Biochemist: The target is a bacterial DUF968 domain-containing protein: MTKAEREHLSRVVALGCIVCRQLGHGETPAELHHVRSGRGIAQRADNFSVIPLCHQHHRNGGHGVAIHAGRQTWEQIFGAELELLQTNLELGGSA

The starting nanobody is: QVQLVESGGGLVQPGRSLRLSCAASGYTISGKGSAWYRQAPGKQRELVASIFSSGYTYYADSVKGRFTISRDNGKNTVYLQMNSLKPEDTAVYYCNVNYGLYWGQGTQVTVSS

A model of the two together, with the target as the first chain:
């Protein structure tokens, strides 16, 4: 992992969960979710293509809450991964 | 330069309606999350309503069924329709775009007989 990748991941984590922000919960501790949109099944995730999600919205919530429990439904509720990635880069770039 | 200009606030009687507008300039709100917050004197700022980039909406329990958040991407504007206003809705209302990145200056809503 390059220095640039490490610095990027640190900035993204510091933003907190992007879904929790929209729900008015403030800065909630985040994990890094590697965006899968536009990638093949065997294709390695890009460390610059990450969005910050809390444990509930990343993995532990059920269908319609955690992205790993059903990405299509999750995206219909919270927004497309690529749209959130763009938003995340703008938030990080402003900081 | 990004600016958010809120309008539509004022003094109204209980049971009446107001529509708040938040016009964005220098920034495109399409594909972004937007929200309305409010802050009453002596209280912390609280979420009132939010709209996700998908168009999905979320409301505080205290306003559910009375308030509606919407977005007009063509006018680059976020709205809050406030029906059946109560005295406890009295607050400064703030619009927020891009998941907390940009905030407006606020518009006062006062509900009093």
């Amino acid at each position: 992992m390059t220095k640039a990748e490490r610095e990027h991941l640190s900035r993204v984590v510091a933003l907190g969960c992007i879904v929790c922000r929209q729900l008015g919960h403030g800065e909630t501790p985040a994990e890094l979710h590697h965006v899968r949109s536009g990638r093949g099944i065997a294709q390695r995730a890009d460390n610059f293509s990450v969005i910050p999600l809390c444990h509930q919205h990343h993995r532990n919530g059920g269908h319609g809450v955690a992205i790993h429990a059903g990405r299509q439904t999750w995206e219909q509720i919270f927004g497309a991964e690529l749209e959130l990635l763009q938003t995340n880069l703008e938030l990080g770039g402003s900081a | 330069q990004v600016q958010l200009v809120e309008s539509g606030g004022g003094l109204v009687q209980p049971g009446r309606s107001l529509r708040l507008s938040c016009a964005a300039s220098g920034y495109t709100i399409s594909g972004k999350g937007s929200a309305w917050y409010r802050q009453a004197p002596g209280k912390q700022r609280e979420l009132v309503a939010s709209i996700f980039s998908s168009g999905y909406t979320y409301y505080a329990d205290s306003v559910k069924g009375r308030f509606t958040i919407s977005r007009d991407n063509g006018k680059n504007t976020v709205y809050l329709q406030m029906n059946s206003l109560k005295p406890e809705d009295t607050a400064v209302y703030y619009c927020n775009v891009n998941y907390g990145l940009y905030w407006g200056q606020g518009t006062q809503v006062t509900v009093s007989s």

Structural biologist: All structures and binding effects here are computed predictions, with no experimental measurements behind them.

Biochemist: Numbering each chain sequentially, what does the binder substitution K32Y do?

Structural biologist: K32, in CDR1, forms a salt bridge with the target's E90. The mutant comes out far behind in the prediction, with no reliable binding pose. Tyrosine has no positive charge to offer the glutamate, which probably explains the loss.

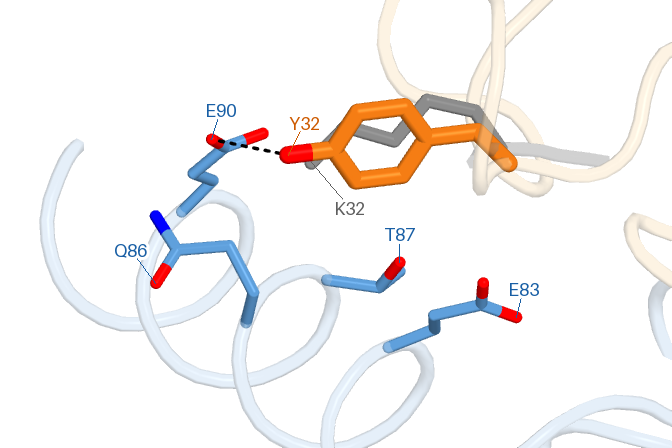
K32Y near target E83, Q86, T87 and E90, with the old side chain gray, the new one orange and target residues blue. Here and below, any dashes link polar atoms that lie close in one sampled model; the discussion ignores those that don't recur across predictions.

Biochemist: What about Y99T with L101S, in CDR3?

Structural biologist: Y99 rests against target I18, Q22, L84 and T87 and makes a backbone hydrogen bond to R21, while L101 touches target E90 and L91. The pair is expected to hurt badly. No convincing complex emerges, perhaps because small polar side chains leave this helical surface uncovered.

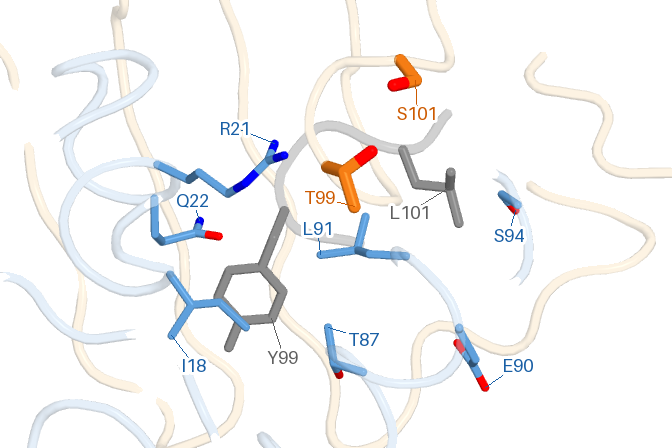
Y99T and L101S overlaid on the parent's pose, near target I18, Q22, T87 and L91.

Biochemist: And F52D, in CDR2?

Structural biologist: F52 nestles among the target's V19, Q22, L23 and F78. By the model, this mutant is much less likely to bind, and its placement is uncertain. Burying a charge in that largely hydrophobic patch is probably costly.

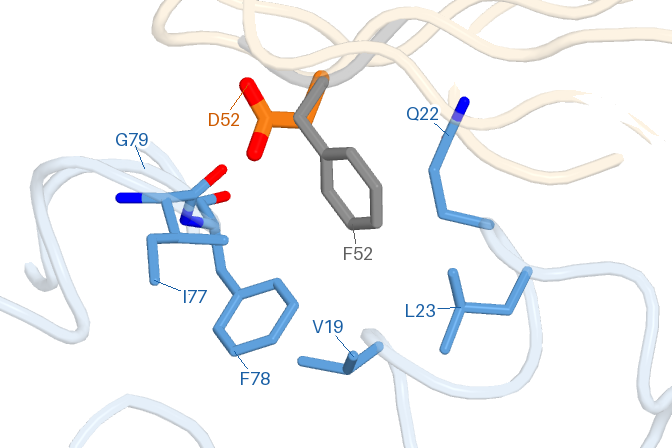
F52D overlaid on the parent's pose, near target V19, Q22, L23 and F78.

Biochemist: How does G31H fare?

Structural biologist: G31, in CDR1, only grazes the target's E83. The mutant comes out ahead in the prediction and becomes the parent. Histidine lies against E83 and hydrogen-bonds to it, so the gain plausibly comes from reaching a partner that glycine has no side chain to engage.

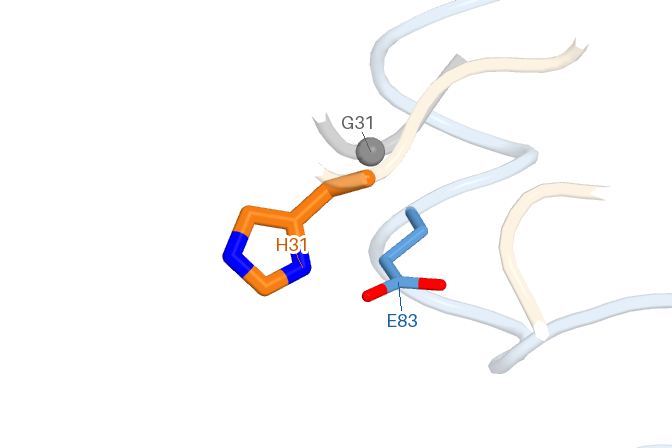
G31H beside target E83.

Biochemist: What if that parent takes K32Y and Y99F?

Structural biologist: K32 pairs with target E90, and Y99 covers target I18, Q22, L84 and T87. This is expected to be a much weaker binder, with no dependable pose. K32Y alone does similar damage in the starting design, so we cannot tell whether losing the hydroxyl at 99 matters.

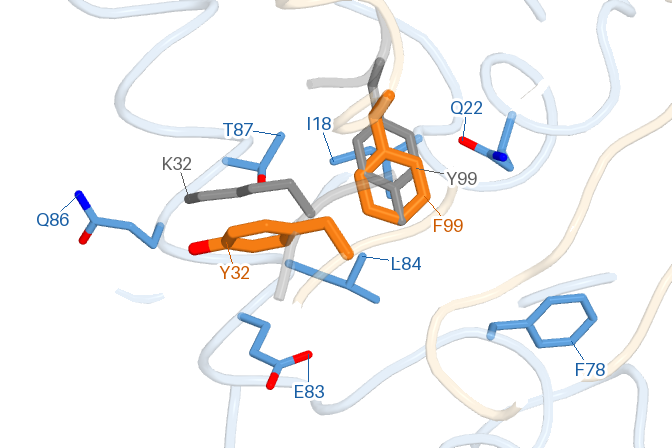
K32Y and Y99F near target I18, Q22, L84 and T87.

Biochemist: What happens with Y27K, in CDR1?

Structural biologist: Y27 hydrogen-bonds to the target's E90. The substitution is expected to hurt. Lysine makes only glancing contact with E90, which suggests that a complementary charge is of little use unless it is positioned to pair.

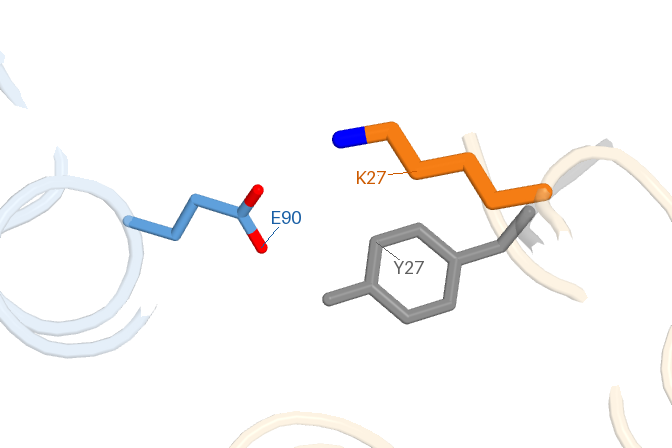
Y27K beside target E90.

Biochemist: And S34T, in the same loop?

Structural biologist: S34 uses its backbone to hydrogen-bond to the target's Q22. The mutant falls behind the parent in the prediction. That bond survives, so the contacts do not explain the result.

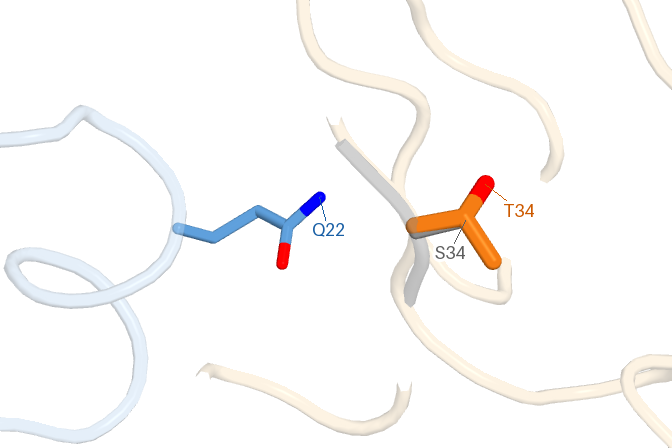
S34T beside target Q22.

Biochemist: What does Y58L do?

Structural biologist: Y58, in CDR2, leans on the target's L23. The model makes this mutant far less likely to bind. Leucine scarcely reaches L23, and the binder's F52 also loses contact with target V19. The larger ring may help seat this whole stretch of CDR2.

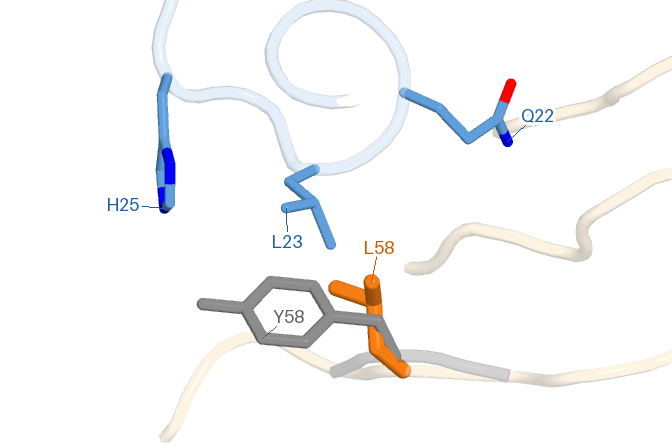
Y58L near target Q22, L23 and H25.

Biochemist: How about L101I?

Structural biologist: L101 sits against the target's E90 and L91. The mutant is expected to be a weaker binder. Isoleucine keeps L91 but loses E90, possibly because branching closer to the backbone changes its fit.

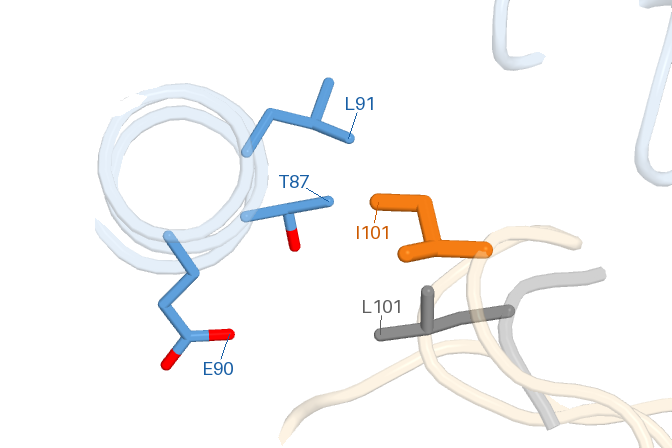
L101I near target T87, E90 and L91.

Biochemist: And F52N?

Structural biologist: This replaces the ring lying among target V19, Q22, L23 and F78. The prediction puts the mutant far behind and cannot place it with confidence. Asparagine is neutral, so the problem it shares with aspartate is probably the loss of a large hydrophobic surface.

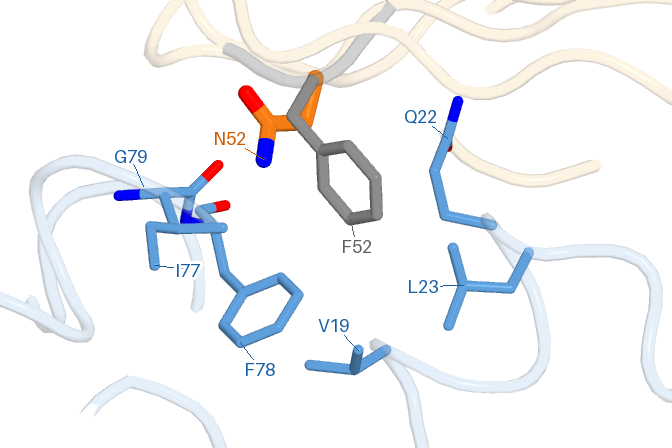
F52N overlaid on the parent's pose, near target V19, Q22, L23 and F78.

Biochemist: What comes of combining S34A and S50E?

Structural biologist: Both serines meet the target's Q22: S34 bonds through its own backbone, while S50, in CDR2, touches Q22 and bonds to the target backbone there. Together the substitutions are expected to hurt greatly, leaving no trustworthy pose. Glutamate may be too bulky here, though its effect cannot be separated from alanine's.

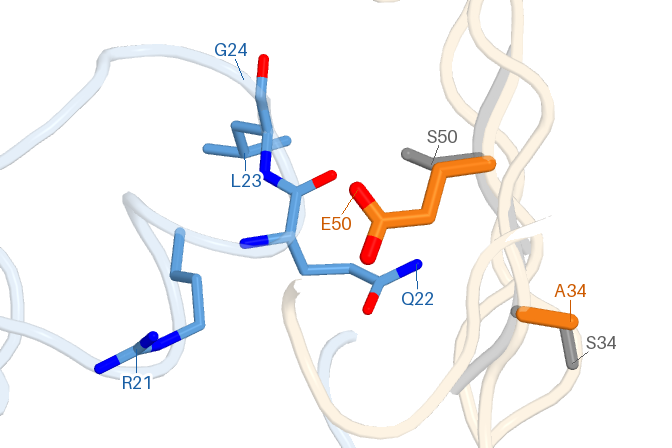
S34A and S50E overlaid on the parent's pose, near target R21, Q22, L23 and G24.

Biochemist: And Y27I with S54N?

Structural biologist: Y27 hydrogen-bonds to target E90, and S54, in CDR2, to the backbone of target Q76 and I77. Binding is much less likely, by the model, and the pose is unresolved. Isoleucine's side chain cannot hydrogen-bond and asparagine may fit poorly, so either could be responsible.

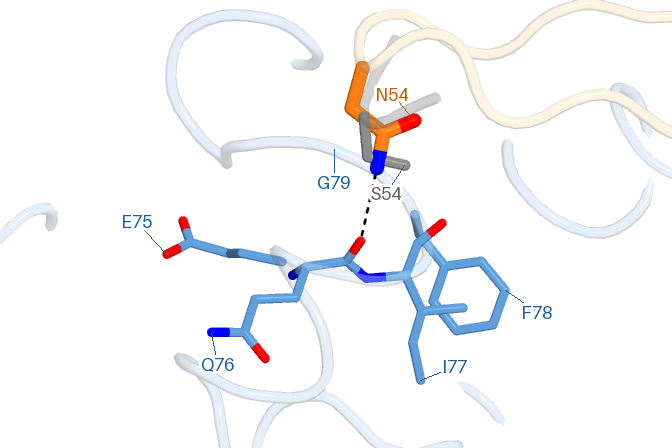
S54N near target Q76, I77 and F78.

Biochemist: What about K32R with Y99L?

Structural biologist: In the parent, K32 has its salt bridge to target E90, and Y99 contacts target I18, Q22, L84 and T87. The pair is expected to help, and this mutant becomes the parent. R32 keeps the bridge and also lies along target Q86 and T87. L99 touches target I18, R21, Q22, T87 and L91, with a backbone hydrogen bond to R21. Meanwhile, target Q22 loses its packing with binder S50 and its bond to the backbone of binder I51. Broader contact with the helices may outweigh those losses, but neither substitution can take the credit alone.

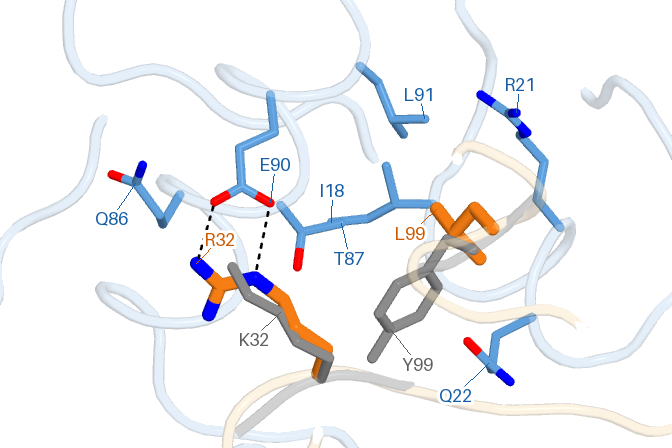
K32R and Y99L near target I18, R21, Q22, Q86, T87, E90 and L91.

Biochemist: From there, what do R32K and G33S do?

Structural biologist: R32 engages target Q86, T87 and E90, while G33 just brushes target Q22. The mutant comes out behind in the prediction. Lysine retains only the salt bridge, and serine still hardly meets Q22. Binder S50 loses a hydrogen bond to target Q22, and binder F52 and L101 lose target V19 and E90, respectively. Either substitution might shift how the nanobody sits.

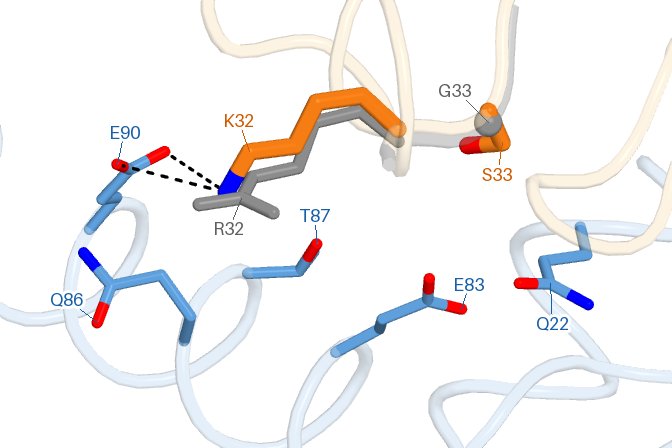
R32K and G33S near target Q22, Q86, T87 and E90.

Biochemist: And R32Y on its own?

Structural biologist: The arginine bridges to target E90 and rests on Q86 and T87. A far weaker binder is expected, with no settled pose. As with K32Y, it seems that a large neutral side chain cannot stand in for the positive charge.

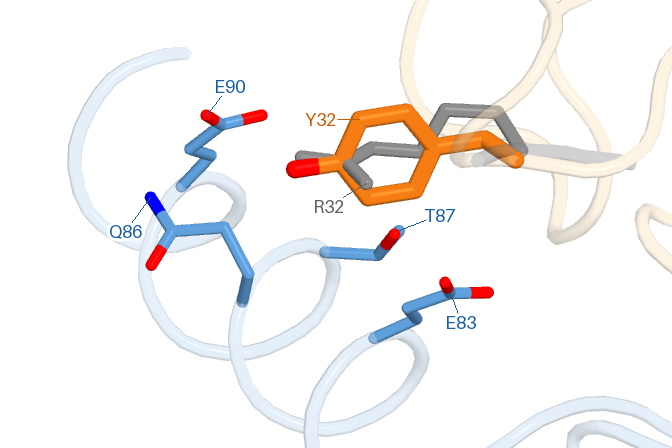
R32Y near target E83, Q86, T87 and E90.

Biochemist: How does R32N with L99D compare?

Structural biologist: R32 pairs with target E90, and L99 fills the space by target I18, R21, Q22, T87 and L91. This mutant lands far behind the parent in the prediction and has no clear placement. Removing the salt bridge and putting a carboxylate against hydrophobic residues could both contribute.

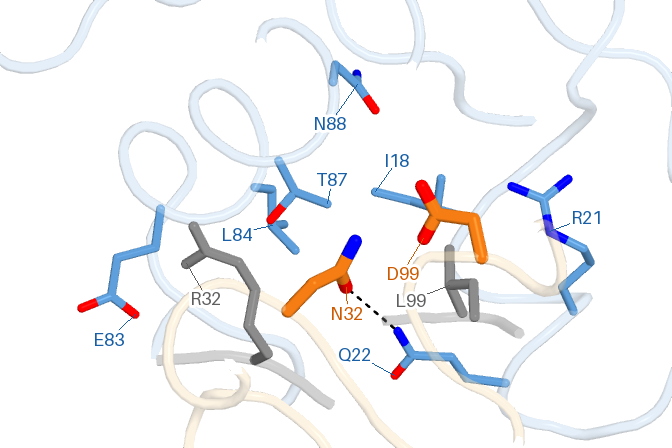
R32N and L99D near target I18, R21, Q22 and T87.

Biochemist: What about F52Y with S53V?

Structural biologist: F52 contacts target V19, Q22, L23 and F78, and its CDR2 neighbor S53 hydrogen-bonds to target E83. The combination is expected to hurt severely, and no credible pose results. The added hydroxyl may not suit the hydrophobic patch, and valine lacks serine's bonding group, but their shares are unknown.

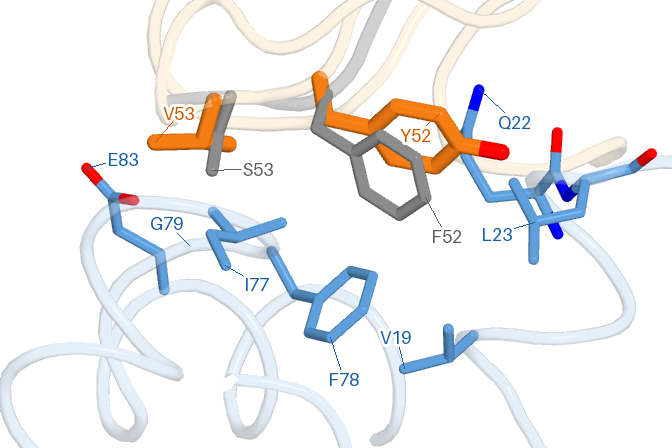
F52Y and S53V overlaid on the parent's pose, near target V19, L23, F78 and E83.

Biochemist: Which design is best overall?

Structural biologist: The one carrying G31H, K32R and Y99L. It comes out far ahead of the start in the prediction, with moderate confidence in its modelled interface.

Its sequence is: QVQLVESGGGLVQPGRSLRLSCAASGYTISHRGSAWYRQAPGKQRELVASIFSSGYTYYADSVKGRFTISRDNGKNTVYLQMNSLKPEDTAVYYCNVNLGLYWGQGTQVTVSS

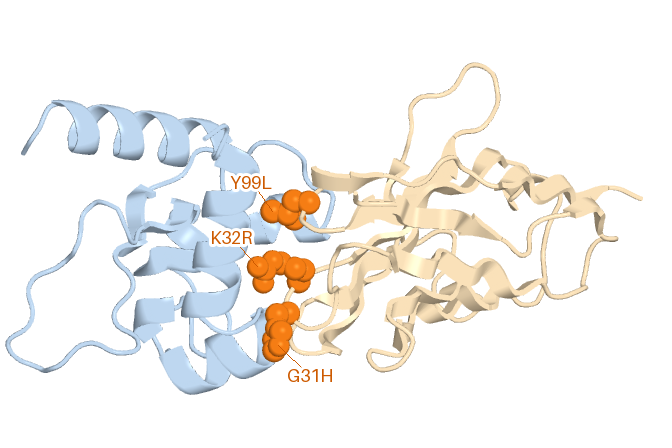
The final complex, with the target pale blue, the binder pale orange and the side chains changed by G31H, K32R and Y99L as orange spheres.

Biochemist: So what does this target want from a binder?

Structural biologist: The predictions favor well-placed partners for two target glutamates. E90 takes a positive charge from binder position 32, arginine in the best design, and hydrogen bonds from binder Y27 and N98. E83 takes hydrogen bonds from binder H31 and S53.

They also favor hydrophobic side chains of the right shape: phenylalanine at 52 against target V19, L23 and F78, tyrosine at 58 against target L23, and leucines at 99 and 101 along the helices, although L99 is favored only as part of a pair with R32. Small serines at binder positions 34, 50 and 54 appear to suit the close approach to target Q22 and the backbone of I77.

In the binder, the predictions argue against tyrosine at 32, small polar or acidic residues at 52, lysine at 27 and leucine at 58. Small polar or acidic residues at 99 also look unfavorable, though that evidence comes only from paired substitutions. Even S34T and L101I are expected to weaken binding, so similar chemistry does not guarantee a similar fit.